Designing a nanobody against a JAB domain-containing protein

The surface this nanobody covers lies on a JAB domain-containing protein from Paracoccaceae. It spans several strands and their neighbouring loops, with a mix of hydrophobic, polar and charged side chains.

Target sequence: MAHRETEQFRILFLDRKNVLIADEEQSKGTVDHVPVYPREVVKQALELNASALILVHNHPSGDPTPSEADITITHQIAHALTVMGITLHDHLIIGKSRELSFRAEGLI

Starting nanobody: QVQLVESGGGLVQAEGSLRLSCLVSGDTNGAIIMGWYRQAPGKQREFVARIIAGSIIQYADSVRGRFTISKDNSKKTLYLQMGSLQPEDTAVYYCRLKSIDDYWGQGTQVTVSS

Structure prediction before any mutation:
């Protein structure tokens, strides 16, 4: 099992006290594509009355370095959530034995 | 503020077993990663085992099949069951909780004698 071939994207939805109210897997895609749409993320957050979100996804390569696409989608989601008064706390990219935090790296 | 307190370390003979515990106190809401790391003298800290998003379990290749990570939410405790211990498993073992912030315990010594 040299490589994982499937990307997973998960969203942790939190209330105002940062209590987890839902943990949703959004989709499974191919190695190079997991479609995540900001309007669907916002829709889910509003339906759940979430106050904050944390994004989590894996890189099948095992390297947690974000792609340009990862950065772009994260920025779009963060902007949309901000307009709605919802906080994007962080986005974690999970590698094989390491992870990267967007917040720790200053990317959000 | 989150505090992590490890226990269960000690001296054990090769092929023996130990169970490490990590008591988590404080506000742990939004925890993303709960895991164990270890650091042998003169080496960098290395990943051992973790639970991601409460359900996804990963192990370092060196411990797969010998160690088992688990948690008990009612006791707010993360466990590492270590079996078939070898001298190269000798290290200080650290508990980690990553939420919005990154929290580490102070570590517990595990020494495996030949």
């Amino acid at each position: 099992m040299a490589h994982r071939e499937t990307e997973q994207f998960r969203i942790l939805f939190l209330d105002r006290k940062n209590v987890l109210i839902a943990d949703e897997e959004q989709s499974k895609g191919t190695v190079d594509h997991v479609p995540v749409y900001p309007r669907e993320v916002v829709k889910q957050a509003l339906e759940l009355n979430a106050s904050a979100l944390i994004l989590v996804h894996n890189h099948p390569s095992g390297d947690p370095t974000p792609s340009e696409a990862d950065i772009t989608i994260t920025h779009q989601i963060a902007h949309a959530l901000t307009v709605m008064g919802i906080t994007l706390h962080d986005h974690l990219i999970i590698g094989k034995s390491r992870e990267l935090s967007f917040r720790a790296e200053g990317l959000i | 503020q989150v505090q992590l307190v490890e226990s269960g370390g000690g001296l054990v003979q090769a092929e023996g077993s130990l169970r490490l515990s990590c008591l988590v106190s404080g506000d742990t809401n939004g925890a993303i990663i709960m895991g164990w790391y270890r650091q042998a003298p003169g080496k960098q800290r290395e990943f051992v085992a973790r639970i991601i998003a409460g359900s996804i379990i990963q192990y370092a290749d060196s411990v797969r099949g010998r160690f088992t990570i688990s948690k008990d939410n009612s006791k707010k405790t993360l466990y590492l069951q270590m079996g078939s211990l070898q001298p190269e498993d000798t290290a200080v073992y650290y508990c980690r909780l990553k939420s919005i912030d990154d929290y580490w315990g102070q570590g517990t010594q595990v020494t495996v004698s030949s």

All structures and binding outcomes here are computed, not measured. Residues are numbered sequentially along each chain, without an antibody numbering scheme. Each trial makes replacements in the working design, the best nanobody so far, and is compared with it.

The starting design has no reliable modelled pose, so the contacts of its CDR2 residue Q58 are unknown. Which way does Q58N shift affinity?

Prediction: Upward; affinity likely rises, and N58 enters the working design. The shorter amide only grazes target A2 and I94, which does not explain the gain.

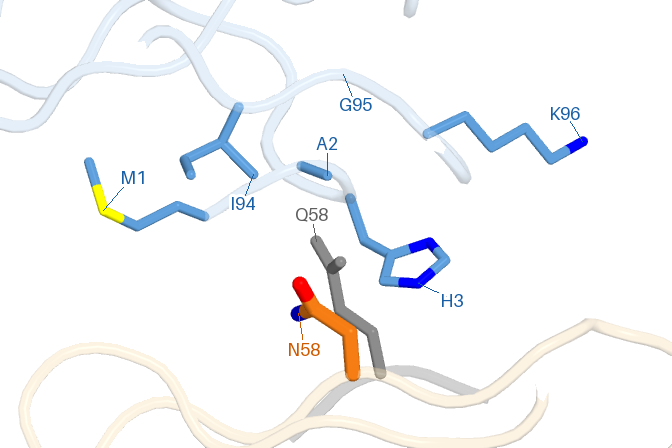
Q58N, with the old side chain gray, the new one orange, and target residues including A2 and I94 blue. Dashes in these pictures mark polar contacts in a single prediction; the text goes by what most predictions agree on, which may be fewer bonds.

In CDR1, N29 hydrogen-bonds to the backbone of target K17 and rests against target N18 and V19. Is N29D worth pursuing?

Prediction: No, it is expected to bind worse. No dependable pose emerges, perhaps because aspartate adds a charge and cannot donate that hydrogen bond.

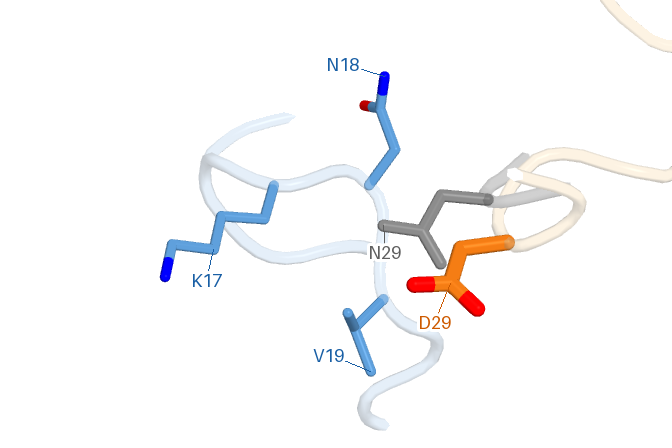
N29D laid onto the earlier pose, beside target K17, N18 and V19.

I32 in CDR1 lies against the target's strand residues I54 and L92. Does I32L favour binding or disfavour it?

Prediction: It likely disfavours it, and the pose becomes uncertain. Leucine is similarly hydrophobic but branches farther from the backbone, suggesting that shape matters here.

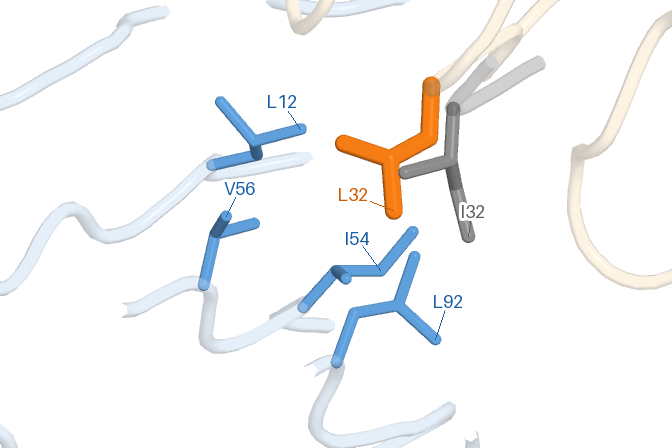
I32L near target L12, I54, V56 and L92.

I56 in CDR2 contacts target M1 and R10. Does I56L make the nanobody less effective at binding?

Prediction: No; it is modelled as about equally effective, and I56 stays. Leucine keeps only the contact with target R10, so touching M1 seems dispensable.

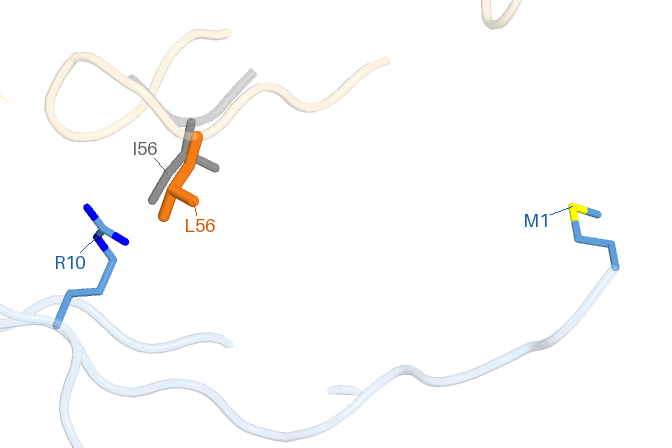
I56L beside target M1 and R10.

The nanobody's N58 sits just within reach of target A2 and I94. Does N58D hurt or help?

Prediction: Neither, so N58 remains. Aspartate brushes target M1, A2 and I94, probably too lightly for its charge to matter.

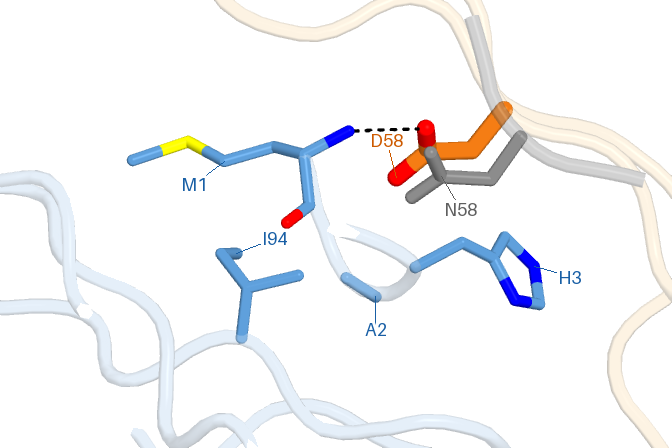
N58D near target M1, A2, H3 and I94.

R96 in CDR3 forms a salt bridge with target E99, while the nanobody's N58 skims target A2 and I94. Which way do N58D and R96Y together move affinity?

Prediction: Downward; affinity likely drops, and no clear pose is found. Since N58D alone is neutral, the probable cause is tyrosine's inability to form the salt bridge.

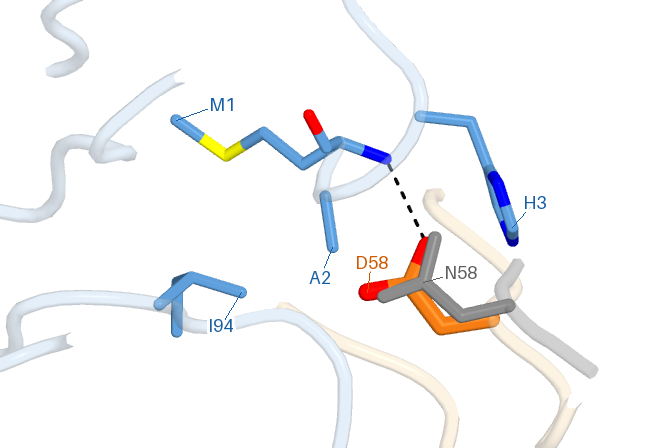
N58D, one of the paired replacements, near target A2 and I94.

I100 in CDR3 leans on the target's loop residue H89. Is I100T worth pursuing for binding?

Prediction: No, computed binding is worse and the placement is unreliable. The smaller, more polar threonine may offer too little hydrophobic surface to the histidine ring.

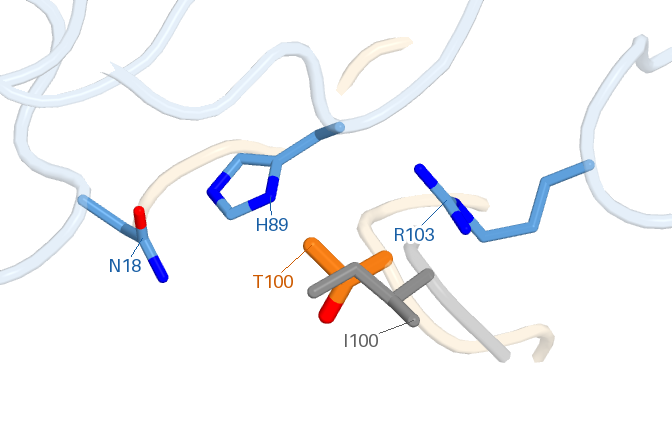
I100T near target N18, H89 and R103.

R50 in CDR2 makes a salt bridge with target E99 and a hydrogen bond to the backbone of target G95. Does R50W favour or disfavour binding?

Prediction: Neither, it seems, and R50 stays. Tryptophan lies against target I94, S97 and R98. The nanobody's N58 gains a hydrogen bond to the backbone of target K96, and its I100 reaches target N18. Meanwhile its N29 and G30 lose their contacts with N18, and its Y37 loses a hydrogen bond to target E99. The new contacts plausibly offset the lost ones.

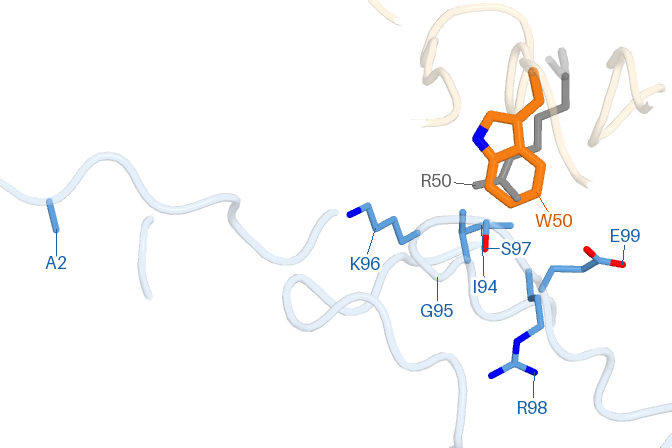
R50W among target I94, G95, S97, R98 and E99.

The nanobody's N29 engages target K17, N18 and V19, and its N58 grazes target A2 and I94. Do N29S and N58Q together make it less effective?

Prediction: Yes, it is likely less effective, with no settled pose. N58Q undoes an earlier gain and may suffice to explain this; serine's effect cannot be separated.

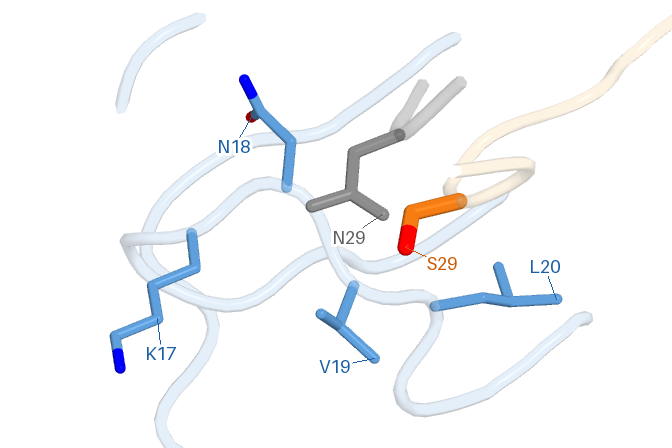
N29S beside target K17, N18, V19 and L20.

The nanobody's R96 pairs with target E99. Does R96K, which keeps the positive charge, hurt or help?

Prediction: It hurts modelled binding and leaves the pose in doubt. Charge alone seems insufficient, and arginine's reach and forked hydrogen-bonding tip may be needed.

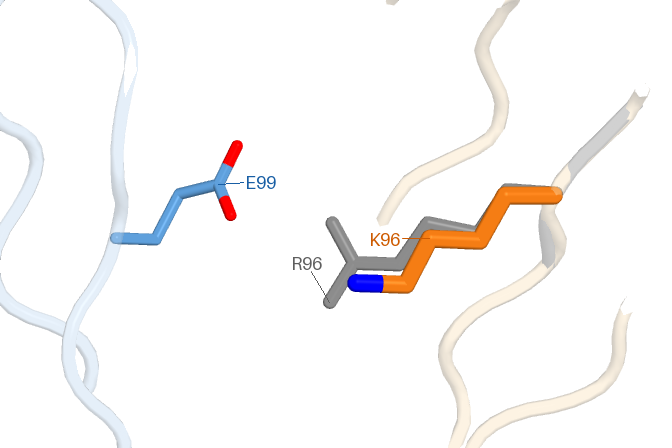
R96K laid onto the earlier pose, with target E99.

I33 in CDR1 sits against target L92 and E99. In which direction does I33Y shift affinity?

Prediction: Downward; affinity likely falls. The variant cannot be placed reliably, possibly because the aromatic ring crowds these strand residues.

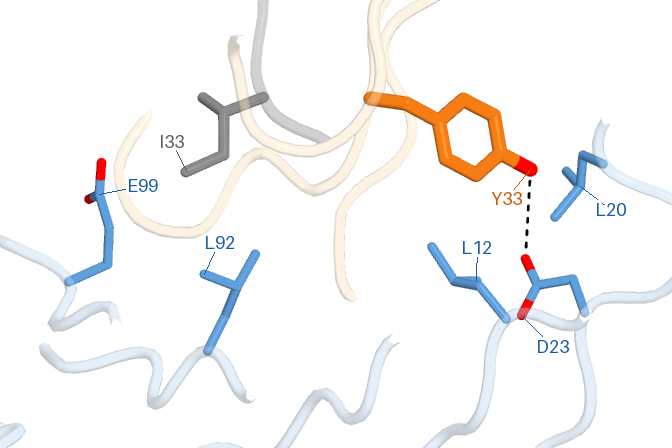
I33Y near target L12, L20, D23, L92 and E99.

The nanobody's R50 links target E99 and the backbone of target G95. Is R50G worth pursuing?

Prediction: No, it is expected to bind far worse, and no trustworthy pose remains. Glycine removes arginine's interactions and, unlike tryptophan, presumably supplies no packing in return.

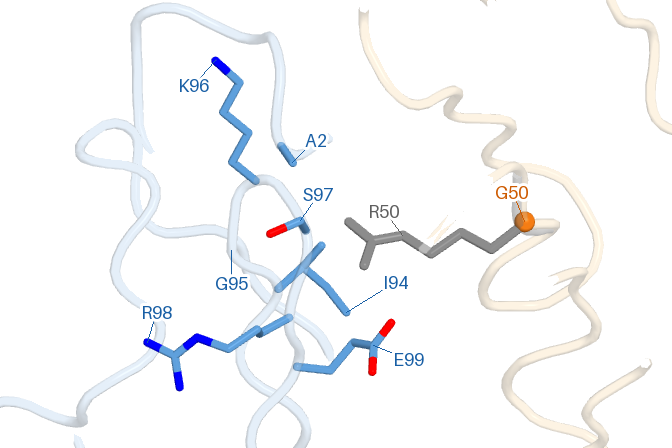
R50G laid onto the earlier pose, near target G95 and E99.

The nanobody's I100 touches target H89. Does I100Y favour binding or disfavour it?

Prediction: It likely disfavours it, leaving the pose unresolved. Taken with threonine's result, this suggests a preference for a medium-sized, nonpolar side chain.

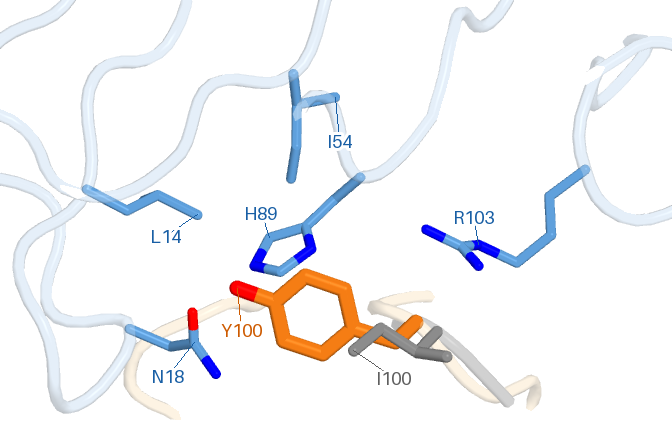
I100Y near target L14, N18, I54 and H89.

The nanobody's R50 and R96 both bridge to target E99, and R50 also bonds to target G95. Do R50S and R96K together render it less effective?

Prediction: Yes, computed binding weakens and no firm pose appears. R96K is unfavourable by itself, so serine's share is unknown.

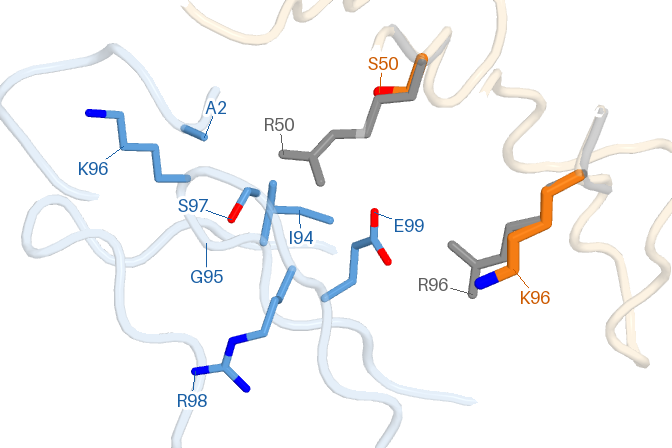
R50S and R96K laid onto the earlier pose, near target G95 and E99.

G30 in CDR1 shares a backbone-to-backbone hydrogen bond with target N18. Does G30P hurt or help?

Prediction: It helps modelled binding greatly, and P30 joins the working design. Proline trades that bond for packing against target L14 and N18, and the nanobody's K98 now meets target L92. The ring probably covers hydrophobic surface while stiffening CDR1.

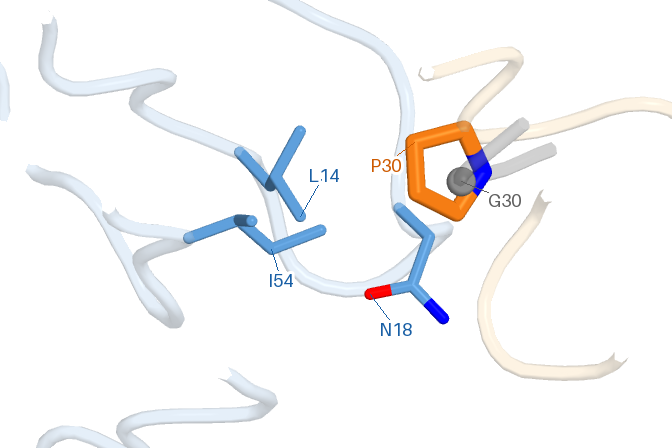
G30P beside target L14, N18 and I54.

With proline next door, the nanobody's N29 rests on target N18 and V19 without its earlier hydrogen bond. Which way does N29G move affinity?

Prediction: Neither way; affinity is likely about unchanged, and N29 stays. Glycine scarcely reaches target N18, but the nanobody's I100 gains contact there and may compensate.

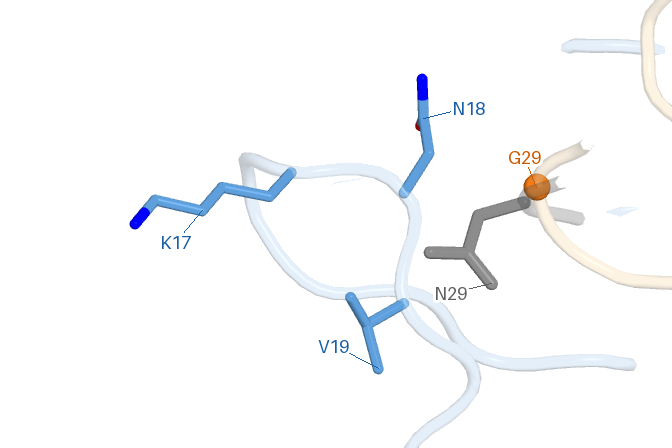
N29G near target K17, N18 and V19.

A53 in CDR2 lightly touches target L12 and D23, while I100 in CDR3 contacts target H89. Is the combination of A53V and I100L worth pursuing?

Prediction: Yes, it is expected to bind better, and both replacements are carried forward. Valine settles against target L12, and leucine maintains the H89 contact. Fuller hydrophobic packing is a plausible reason, though neither replacement is tested alone.

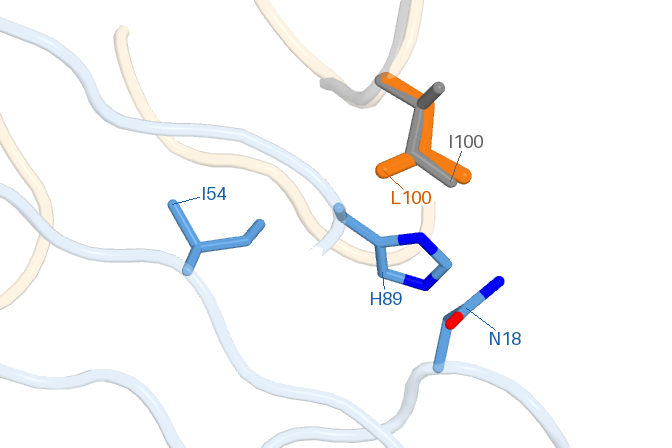
I100L near target N18, I54 and H89.

In this working design, N29 lies against target N18 only. Does N29D favour or disfavour binding in this setting?

Prediction: It strongly disfavours computed binding, and N29 is retained. The pose shifts, leaving aspartate grazing target I94, G95 and K96. The nanobody's I32 gains target V56, but its I32 and V53 both lose target L12, and its P30 loses target N18. Since glycine is tolerated earlier, the negative charge is a likelier cause than the missing amide.

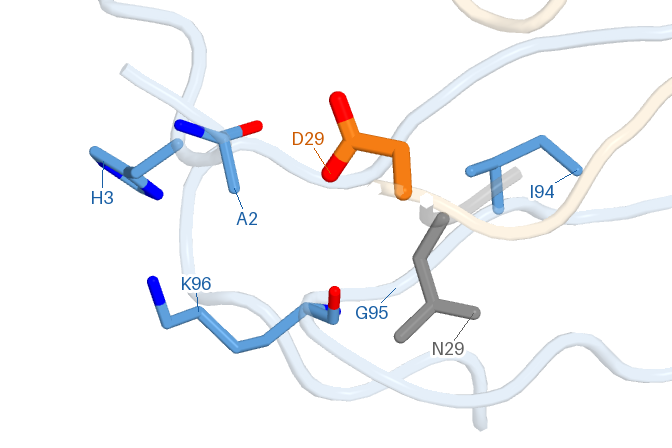
N29D with the old binder laid onto the new pose, near target I94, G95 and K96.

The best design overall carries G30P, A53V, Q58N and I100L. It is predicted to bind far better than the start, with a confidently modelled interface.

Final nanobody: QVQLVESGGGLVQAEGSLRLSCLVSGDTNPAIIMGWYRQAPGKQREFVARIIVGSIINYADSVRGRFTISKDNSKKTLYLQMGSLQPEDTAVYYCRLKSLDDYWGQGTQVTVSS

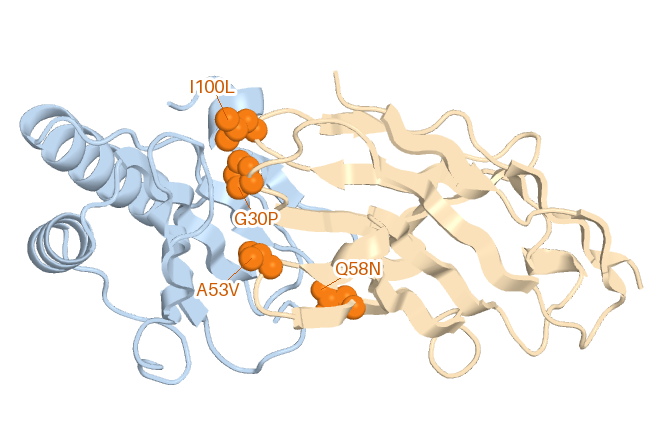
The final complex, with the target pale blue, the nanobody pale orange and the side chains that differ from the start as orange spheres.

The predictions favour a binder that covers the target's hydrophobic strands with well-fitted nonpolar side chains: P30 on target L14, I32 on target L12, I54 and L92, I52 on target I94, and V53 on target L12. They also favour isoleucine at binder position 33, and leucine or isoleucine at 100 against target H89.

Around this patch, the favoured design pairs R50 and R96 with target E99, although tryptophan can stand in at 50. Its K98 and D61 form salt bridges with target D90 and K96 respectively, neither tested by replacement. Binder position 56 accepts isoleucine or leucine, and 58 does better with asparagine or aspartate than with glutamine. The predictions argue against aspartate at 29, leucine at 32, tyrosine at 33, glycine at 50, lysine or tyrosine at 96, and threonine or tyrosine at 100.